Engineer: Which surface of the target does the binder cover?

Analyst: Two helical stretches and their adjoining loops on a PapB/FocB family fimbrial expression transcriptional regulator from Neptuniibacter halophilus. All structures and verdicts on binding here are computed, with no experiment behind them.

Engineer: The target sequence is MFKKGKTSPEHVALLLEQVPIRAGSQAVRDAATEYMVNGGSQPEIAAKYEVEQASISRLVSRLRELNDWAVNVAKYND

The starting antibody Fv is VH: EVQLQESGPSLVKPSQTLSLTCSVTGDSVTSLQLSWIRKFPGNKLEYMGYITPLGSTSYHPSLKSRISITRDTSKNQHYLQLSSVTTEDTATYYCANILRGYWGEGTLVTVSA VL: DIVLTQSPATLSVTPGDSVSLSCRASQSVSTNLHWYQQKSHESPRLLIKYASTLMSGIPSRFSGSGSGTDFTLSINSVETEDFGMYFCQQHDLWPLTFGGGTKLEIK

Folding the sequences together gives this model.
Amino acid sequence: MFKKGKTSPEHVALLLEQVPIRAGSQAVRDAATEYMVNGGSQPEIAAKYEVEQASISRLVSRLRELNDWAVNVAKYND
Amino acid sequence: EVQLQESGPSLVKPSQTLSLTCSVTGDSVTSLQLSWIRKFPGNKLEYMGYITPLGSTSYHPSLKSRISITRDTSKNQHYLQLSSVTTEDTATYYCANILRGYWGEGTLVTVSA
Amino acid sequence: DIVLTQSPATLSVTPGDSVSLSCRASQSVSTNLHWYQQKSHESPRLLIKYASTLMSGIPSRFSGSGSGTDFTLSINSVETEDFGMYFCQQHDLWPLTFGGGTKLEIK
Repeated sequence: MFKKGKTSPEHVALLLEQVPIRAGSQAVRDAATEYMVNGGSQPEIAAKYEVEQASISRLVSRLRELNDWAVNVAKYND
Repeated sequence: EVQLQESGPSLVKPSQTLSLTCSVTGDSVTSLQLSWIRKFPGNKLEYMGYITPLGSTSYHPSLKSRISITRDTSKNQHYLQLSSVTTEDTATYYCANILRGYWGEGTLVTVSA
Repeated sequence: DIVLTQSPATLSVTPGDSVSLSCRASQSVSTNLHWYQQKSHESPRLLIKYASTLMSGIPSRFSGSGSGTDFTLSINSVETEDFGMYFCQQHDLWPLTFGGGTKLEIK
């Protein structure tokens, strides 16, 4: 399940493998992971990881798109 | 109240490894992002790198081959290691949480033969 | 790297004067710009985050404005405790960088 606070660490890590690692991006990647795994407030997580909240929101949206793509591909494996 | 304090040797010889400790009180190292920043003679500041609450690190490109930022969660400490130092690494070193405004007192490290 | 240019390098004022300190970025940093004060023998003190958000405990005589490439720190009616160094820092693009500082000194 890809949902705030209910996504496993392994699920998030797998999706993040498909996101290019950019210099300095570890903080926003870890912030998005915490949000998806544990939930909570994006503004508070942004403060904790010293990133902009909008950066978390954008990465979460990108992970959702990747997850939706993977679900659609999986339809052809039945 | 969160407090940060740097410690380590004040004098290091060229080619050695500079090792500093940042001790954290009032919160856990797993709850705070910690940065290392240094101030050179002449008031120039350089952001060296950070370690996230989950333990991931990012380093300034000019330092990437020489720098290591680590932590020990049981001691509630962060560490900076900078290898192969030269006199140009002489600076005051700070550990900090930037956005909450927590800074250690800073520690002057002189690199001299 | 994003270069931050602070001006003037030194600003000499009398207590009670109002002043503006400038920070210019070599490319847009949006509002990802922070201001610090550093007095002699002290650590930097975060005054303003994200261009205009005043930190808790900082006197209201301090304010920040700007976005993109041009930023201003304003001090309304300087007090004797305000003398020292002021640095801007961008938080938009890795590596994070600081300006060269402005020294605020008594005339």

Analyst: The site spans target residues Ala23 to Thr33 and Ala47 to Glu52. Binder residues take H: for the heavy chain and L: for the light, and target residues have no prefix. Numbering runs sequentially along each chain.

Engineer: The first round is H:Arg100Gln in CDR-H3, where the arginine has no steady target contact. Would you expect it to destabilise the complex?

Analyst: No, the complex is likely stabilised, and this becomes the current lead. Glutamine makes no steady contact either, so the contacts don't explain the gain.

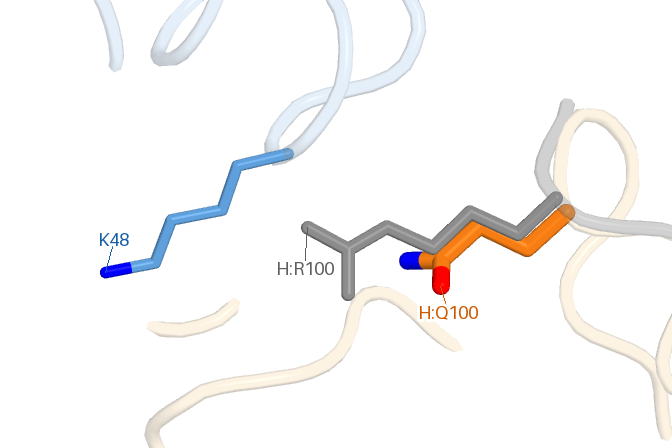
H:Arg100Gln with target Lys48, showing the old side chain in gray, the new in orange and the target in blue. Each close-up shows one of several predicted models, with close polar atoms joined by dashes; the discussion ignores those that don't recur across predictions.

Engineer: Next is H:Leu54Asp/H:Asn97Asp/H:Ile98Gln. H:Leu54 rests against Asp30 and Tyr49, H:Asn97 grazes Glu50, and the H:Ile98 backbone hydrogen-bonds to Glu50. Does the variant retain less affinity than the current lead?

Analyst: Yes, far less is predicted, and no reliable pose emerges. The new carboxylates may repel Asp30 and Glu50, though no single edit can be blamed.

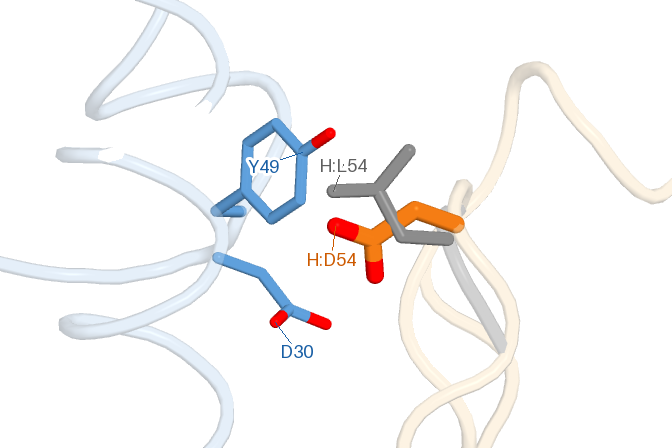
H:Leu54Asp with target Asp30 and Tyr49, overlaid on the earlier pose.

Engineer: Take H:Gln33Phe/H:Ser56Tyr/L:His91Asn. H:Gln33 hydrogen-bonds to the Tyr49 backbone, H:Ser56 to Asp30, and L:His91 to the Glu50 backbone. Upgrade or downgrade?

Analyst: A large predicted downgrade, with the placement left uncertain. Three hydrogen-bonding side chains change together, and the two aromatics may be too bulky for these polar spots.

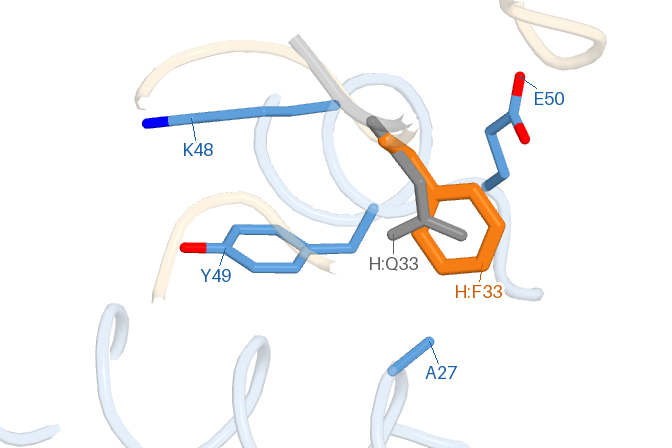
H:Gln33Phe with target Ala27, Lys48, Tyr49 and Glu50, overlaid on the earlier pose.

Engineer: What about H:Thr52Val alone? This CDR-H2 threonine sits against Ala27, Asp30 and Tyr49 and hydrogen-bonds to Asp30. Would it destabilise the complex?

Analyst: Yes, likely severely, and no dependable binding mode remains. Valine has nearly the same shape but a methyl in place of the hydroxyl, which suggests that the bond to Asp30 is essential.

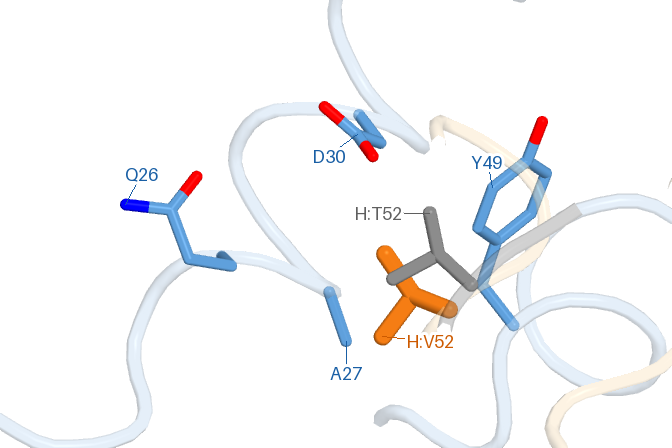
H:Thr52Val with target Gln26, Ala27, Asp30 and Tyr49, overlaid on the earlier pose.

Engineer: Then H:Thr52Ala/H:Asn97Arg/L:Asn32Trp. That changes the same threonine, the asparagine grazing Glu50, and a CDR-L1 asparagine hydrogen-bonded to Glu52. Is less affinity retained?

Analyst: Yes, the prediction is much weaker binding, with no settled pose. Losing the hydroxyl again could be enough, so we learn little about the other two edits.

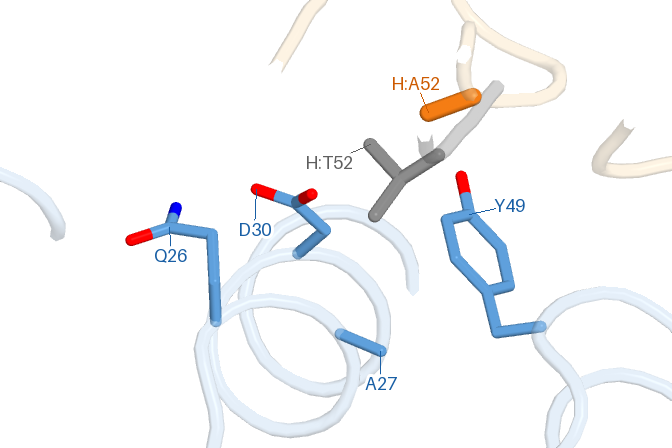
H:Thr52Ala with target Gln26, Ala27, Asp30 and Tyr49.

Engineer: In H:Leu54Ser/L:Trp94Pro, the leucine lies against Asp30 and Tyr49, and the tryptophan covers Ala23 and Gly24. Upgrade or downgrade?

Analyst: A steep downgrade in predicted binding. Serine hydrogen-bonds to Asp30 and still touches Tyr49, but proline has no steady contact. Hydrogen bonds also disappear from H:Tyr50 to Gly24, L:Asn32 to Glu52 and L:His91 to Glu50. Shrinking two large nonpolar side chains probably loosens the whole interface.

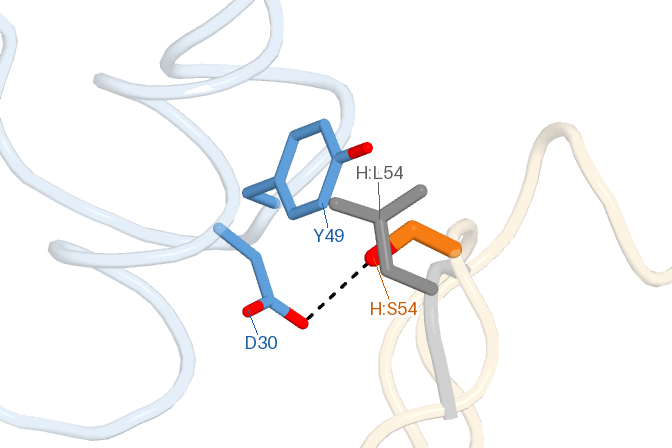
H:Leu54Ser with target Asp30 and Tyr49.

Engineer: H:Ser56Phe replaces a serine that touches Gln26 and hydrogen-bonds to Asp30. Would you expect destabilisation?

Analyst: Yes, the complex is likely much less stable, and it can't be modelled with confidence. Phenylalanine offers Asp30 no side-chain donor, and its ring probably crowds the helix.

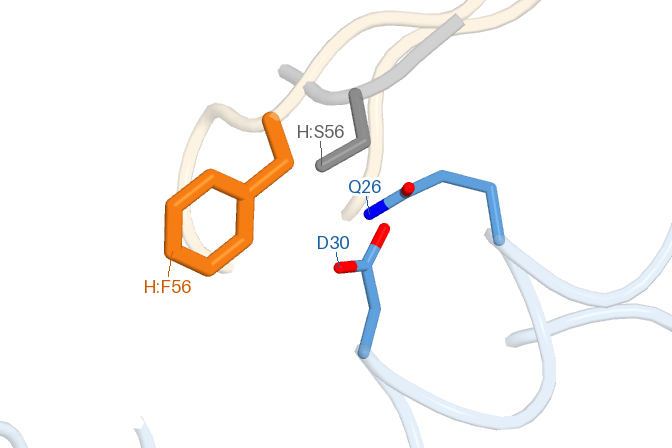
H:Ser56Phe with target Gln26 and Asp30.

Engineer: Now H:Thr30Trp/H:Gln33His in CDR-H1. The threonine skims Lys48, while the glutamine bonds to the Tyr49 backbone and lies against Tyr49 and Glu50. Does this retain less affinity?

Analyst: Yes, far less is expected. Histidine keeps glutamine's contacts, and tryptophan finds no steady partner. The pose shifts, however, breaking the bonds from H:Tyr50 to Gly24 and L:Asn32 to Glu52. Either ring could be responsible.

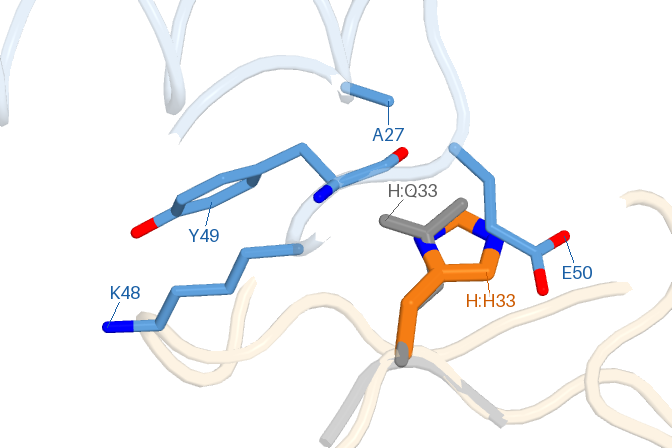
H:Gln33His with target Ala27, Lys48, Tyr49 and Glu50.

Engineer: With H:Ser35Asn/H:Ile98Leu, the serine only brushes Glu50, and the isoleucine bonds to it through the backbone. Upgrade or downgrade?

Analyst: A predicted upgrade, and it becomes the current lead. Leucine keeps the backbone bond, while the longer asparagine reaches Glu50 and hydrogen-bonds to it. That added bond is a plausible cause, although neither edit appears alone.

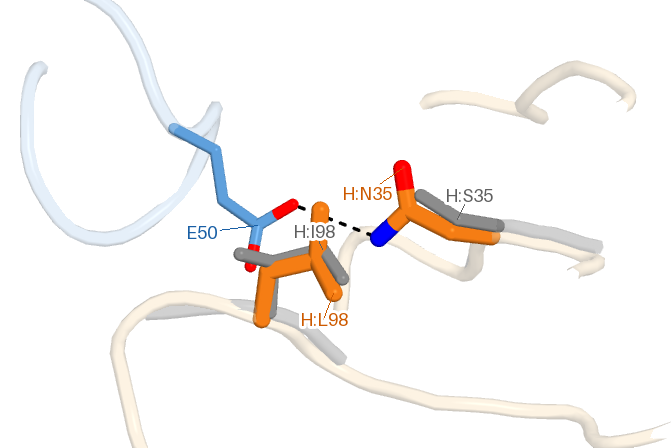
H:Ile98Leu and H:Ser35Asn with target Glu50.

Engineer: Next is H:Ser58Ala/H:Asn97Ala/L:His91Arg. H:Ser58 grazes Gly24 and Gln26, H:Asn97 now hydrogen-bonds to Glu50, and L:His91 touches Glu50 and bonds to its backbone. Would these destabilise the complex?

Analyst: No, it is likely stabilised, and all three carry forward into the current lead. H:Ala58 grazes the same residues, and H:Ala97 gives up its hydrogen bond. L:Arg91 keeps the backbone bond and adds a salt bridge to Glu50. The charge pairing may outweigh the lost bond, but the edits aren't separated.

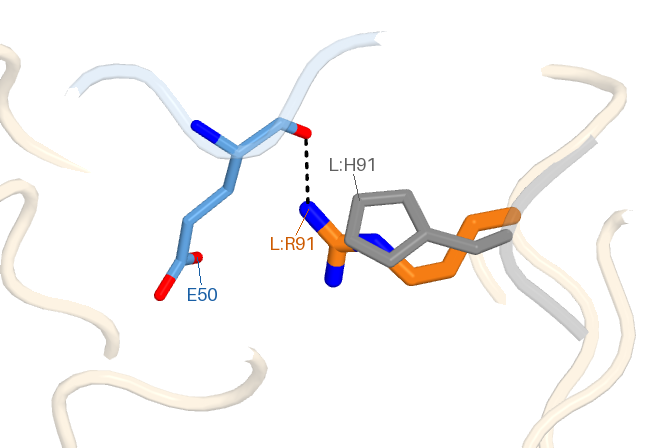
L:His91Arg with target Glu50.

Engineer: Consider L:Asn32Arg/L:Asp92Gly. The asparagine now only brushes Glu52, and the aspartate puts a like charge near it. Is less affinity retained?

Analyst: No, predicted affinity is about the same, so the current lead stands. Arginine lies against Glu52 and forms a salt bridge, while glycine removes the like charge. Perhaps water and salt screen these charges, leaving little to gain.

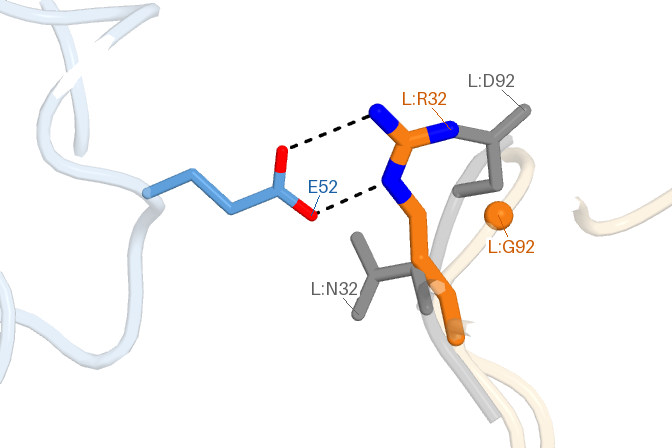
L:Asn32Arg and L:Asp92Gly with target Glu52.

Engineer: And L:Asp92Asn by itself, changing only that aspartate near Glu52? Upgrade or downgrade?

Analyst: Neither; it is predicted to be a sideways move and isn't kept. Asparagine makes no steady contact. Neutralising the charge at almost the same size suggests that the repulsion costs little.

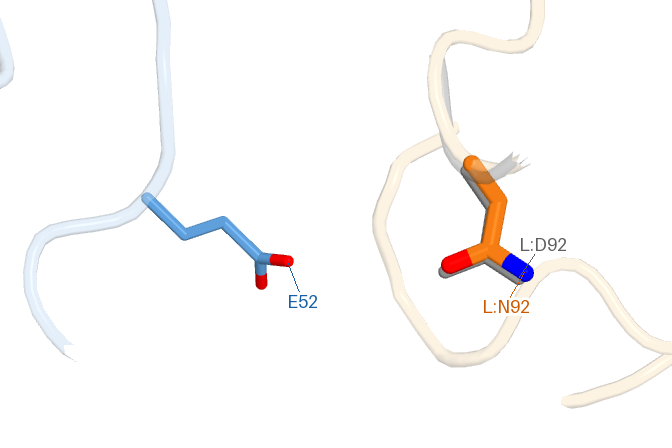
L:Asp92Asn with target Glu52.

Engineer: Then H:Gln33Asn/H:Tyr50Asn/H:Ser56Tyr. H:Gln33 bonds to the Tyr49 backbone and H:Ser56 to Asp30, while H:Tyr50 bonds to the backbones of Gly24, Gln26 and Ala27. Would the complex be destabilised?

Analyst: Yes, likely by a lot, and no trustworthy pose remains. The shorter asparagines may fall short of their backbone partners, while position 56 again receives a bulky ring.

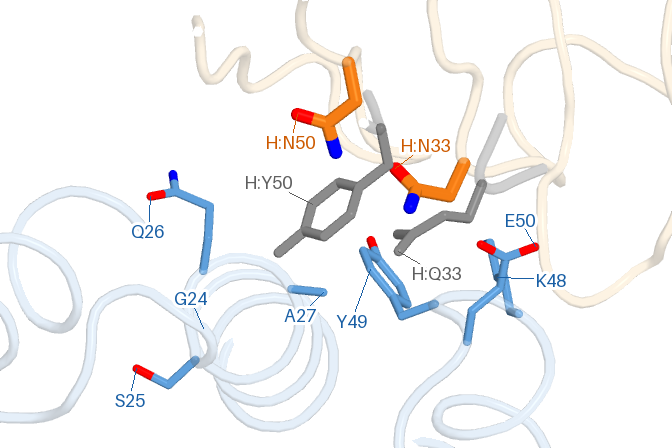
H:Gln33Asn and H:Tyr50Asn with target Gly24 to Ala27 and Lys48 to Glu50.

Engineer: In H:Ser31Gly/H:Pro53Glu, the serine skims Lys48, and the proline nestles against Lys48 and Tyr49. Does the variant retain less affinity?

Analyst: Yes, far less by prediction, with the binder's position unresolved. Glutamate might seem to suit Lys48, but replacing proline and introducing glycine could loosen both loops and spoil the fit against Tyr49.

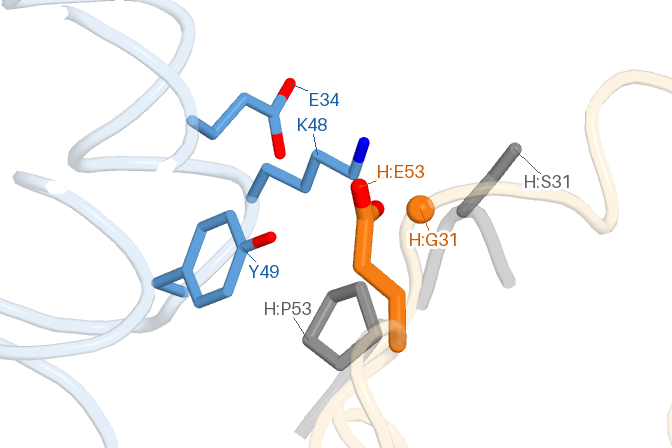
H:Pro53Glu and H:Ser31Gly with target Glu34, Lys48 and Tyr49, overlaid on the earlier pose.

Engineer: H:Gln33Phe/H:Thr52Ile replaces the side chains bonded to the Tyr49 backbone and to Asp30. Upgrade or downgrade?

Analyst: A major predicted downgrade, without a convincing pose. Neither new side chain can donate a hydrogen bond, and extra nonpolar bulk seems no substitute.

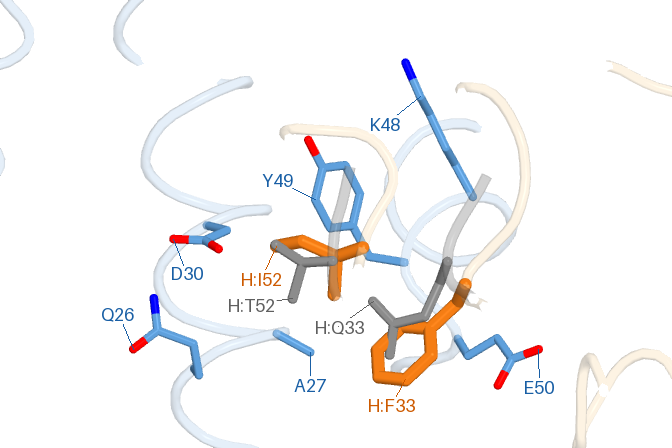
H:Gln33Phe and H:Thr52Ile with target Gln26, Ala27, Asp30 and Lys48 to Glu50.

Engineer: H:Thr52Asp puts another polar residue in place of the threonine bonded to Asp30. Would you expect it to destabilise the complex?

Analyst: Yes, likely greatly, and again no pose is reliable. Aspartate would face another carboxylate with no hydrogen to donate. Together with valine, alanine and isoleucine, this points to a need for a small, neutral donor.

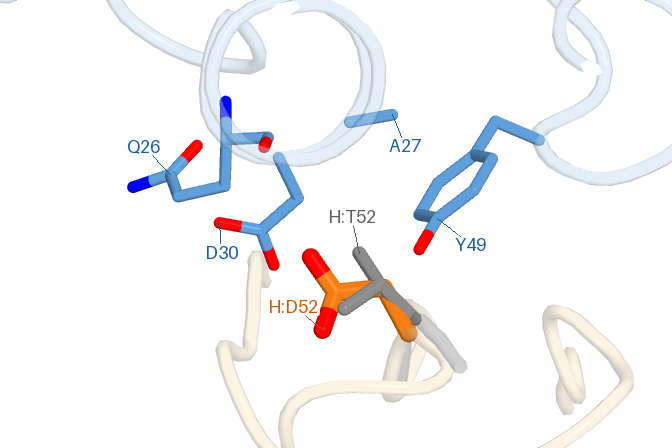
H:Thr52Asp with target Gln26, Ala27, Asp30 and Tyr49, overlaid on the earlier pose.

Engineer: Now H:Gly55Ser/H:Ser56Gly/H:Leu98Trp. The glycine grazes Asp30, the serine bonds to Asp30 and touches Gln26, and the leucine's backbone bonds to Glu50. Is less affinity retained?

Analyst: Yes, less is predicted, so it isn't kept. H:Ser55 has no steady contact, and H:Gly56 bonds to Asp30 through its backbone. H:Trp98 keeps the backbone bond and leans on Glu50, while H:Leu99 gains contact with Ala47 and L:Asp92 is no longer close to Glu52. However, both position 56 and H:Tyr50 stop resting on Gln26, which may outweigh those gains.

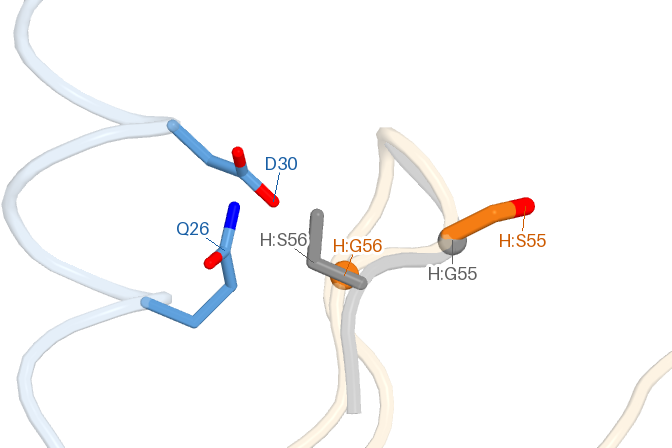
H:Ser56Gly and H:Gly55Ser with target Gln26 and Asp30.

Engineer: Which design is best overall?

Analyst: The one carrying H:Ser35Asn/H:Ser58Ala/H:Asn97Ala/H:Ile98Leu/H:Arg100Gln/L:His91Arg. It is predicted to bind far better than the start, with a confidently modelled interface. Its sequence is VH: EVQLQESGPSLVKPSQTLSLTCSVTGDSVTSLQLNWIRKFPGNKLEYMGYITPLGSTAYHPSLKSRISITRDTSKNQHYLQLSSVTTEDTATYYCAALLQGYWGEGTLVTVSA VL: DIVLTQSPATLSVTPGDSVSLSCRASQSVSTNLHWYQQKSHESPRLLIKYASTLMSGIPSRFSGSGSGTDFTLSINSVETEDFGMYFCQQRDLWPLTFGGGTKLEIK

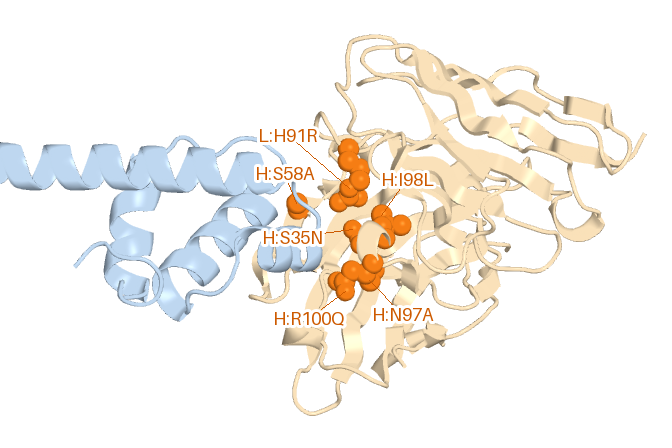
The final complex, with the target pale blue, the binder pale orange and side chains that differ from the start as orange spheres.

Engineer: So what does this target want from a binder?

Analyst: The predictions favor surrounding Glu50 with donors and a positive charge: H:Asn35, the backbones of H:Leu98 and H:Leu99, and L:Arg91. At Asp30 they favor the small hydroxyl side chains of H:Thr52 and H:Ser56, each of which fares badly when replaced alone.

They also favor keeping H:Gln33 and H:Tyr50, which reach the target's backbone, and the nonpolar contacts of H:Pro53 and H:Leu54 with Tyr49 and of L:Trp94 with Ala23 and Gly24. That evidence comes only from combined edits.

They disfavor acidic residues facing Asp30 or Glu50, aromatic rings at H:33 or H:56, and losing the hydroxyl at H:52. Improving the charge match around Glu52 brings no clear predicted benefit.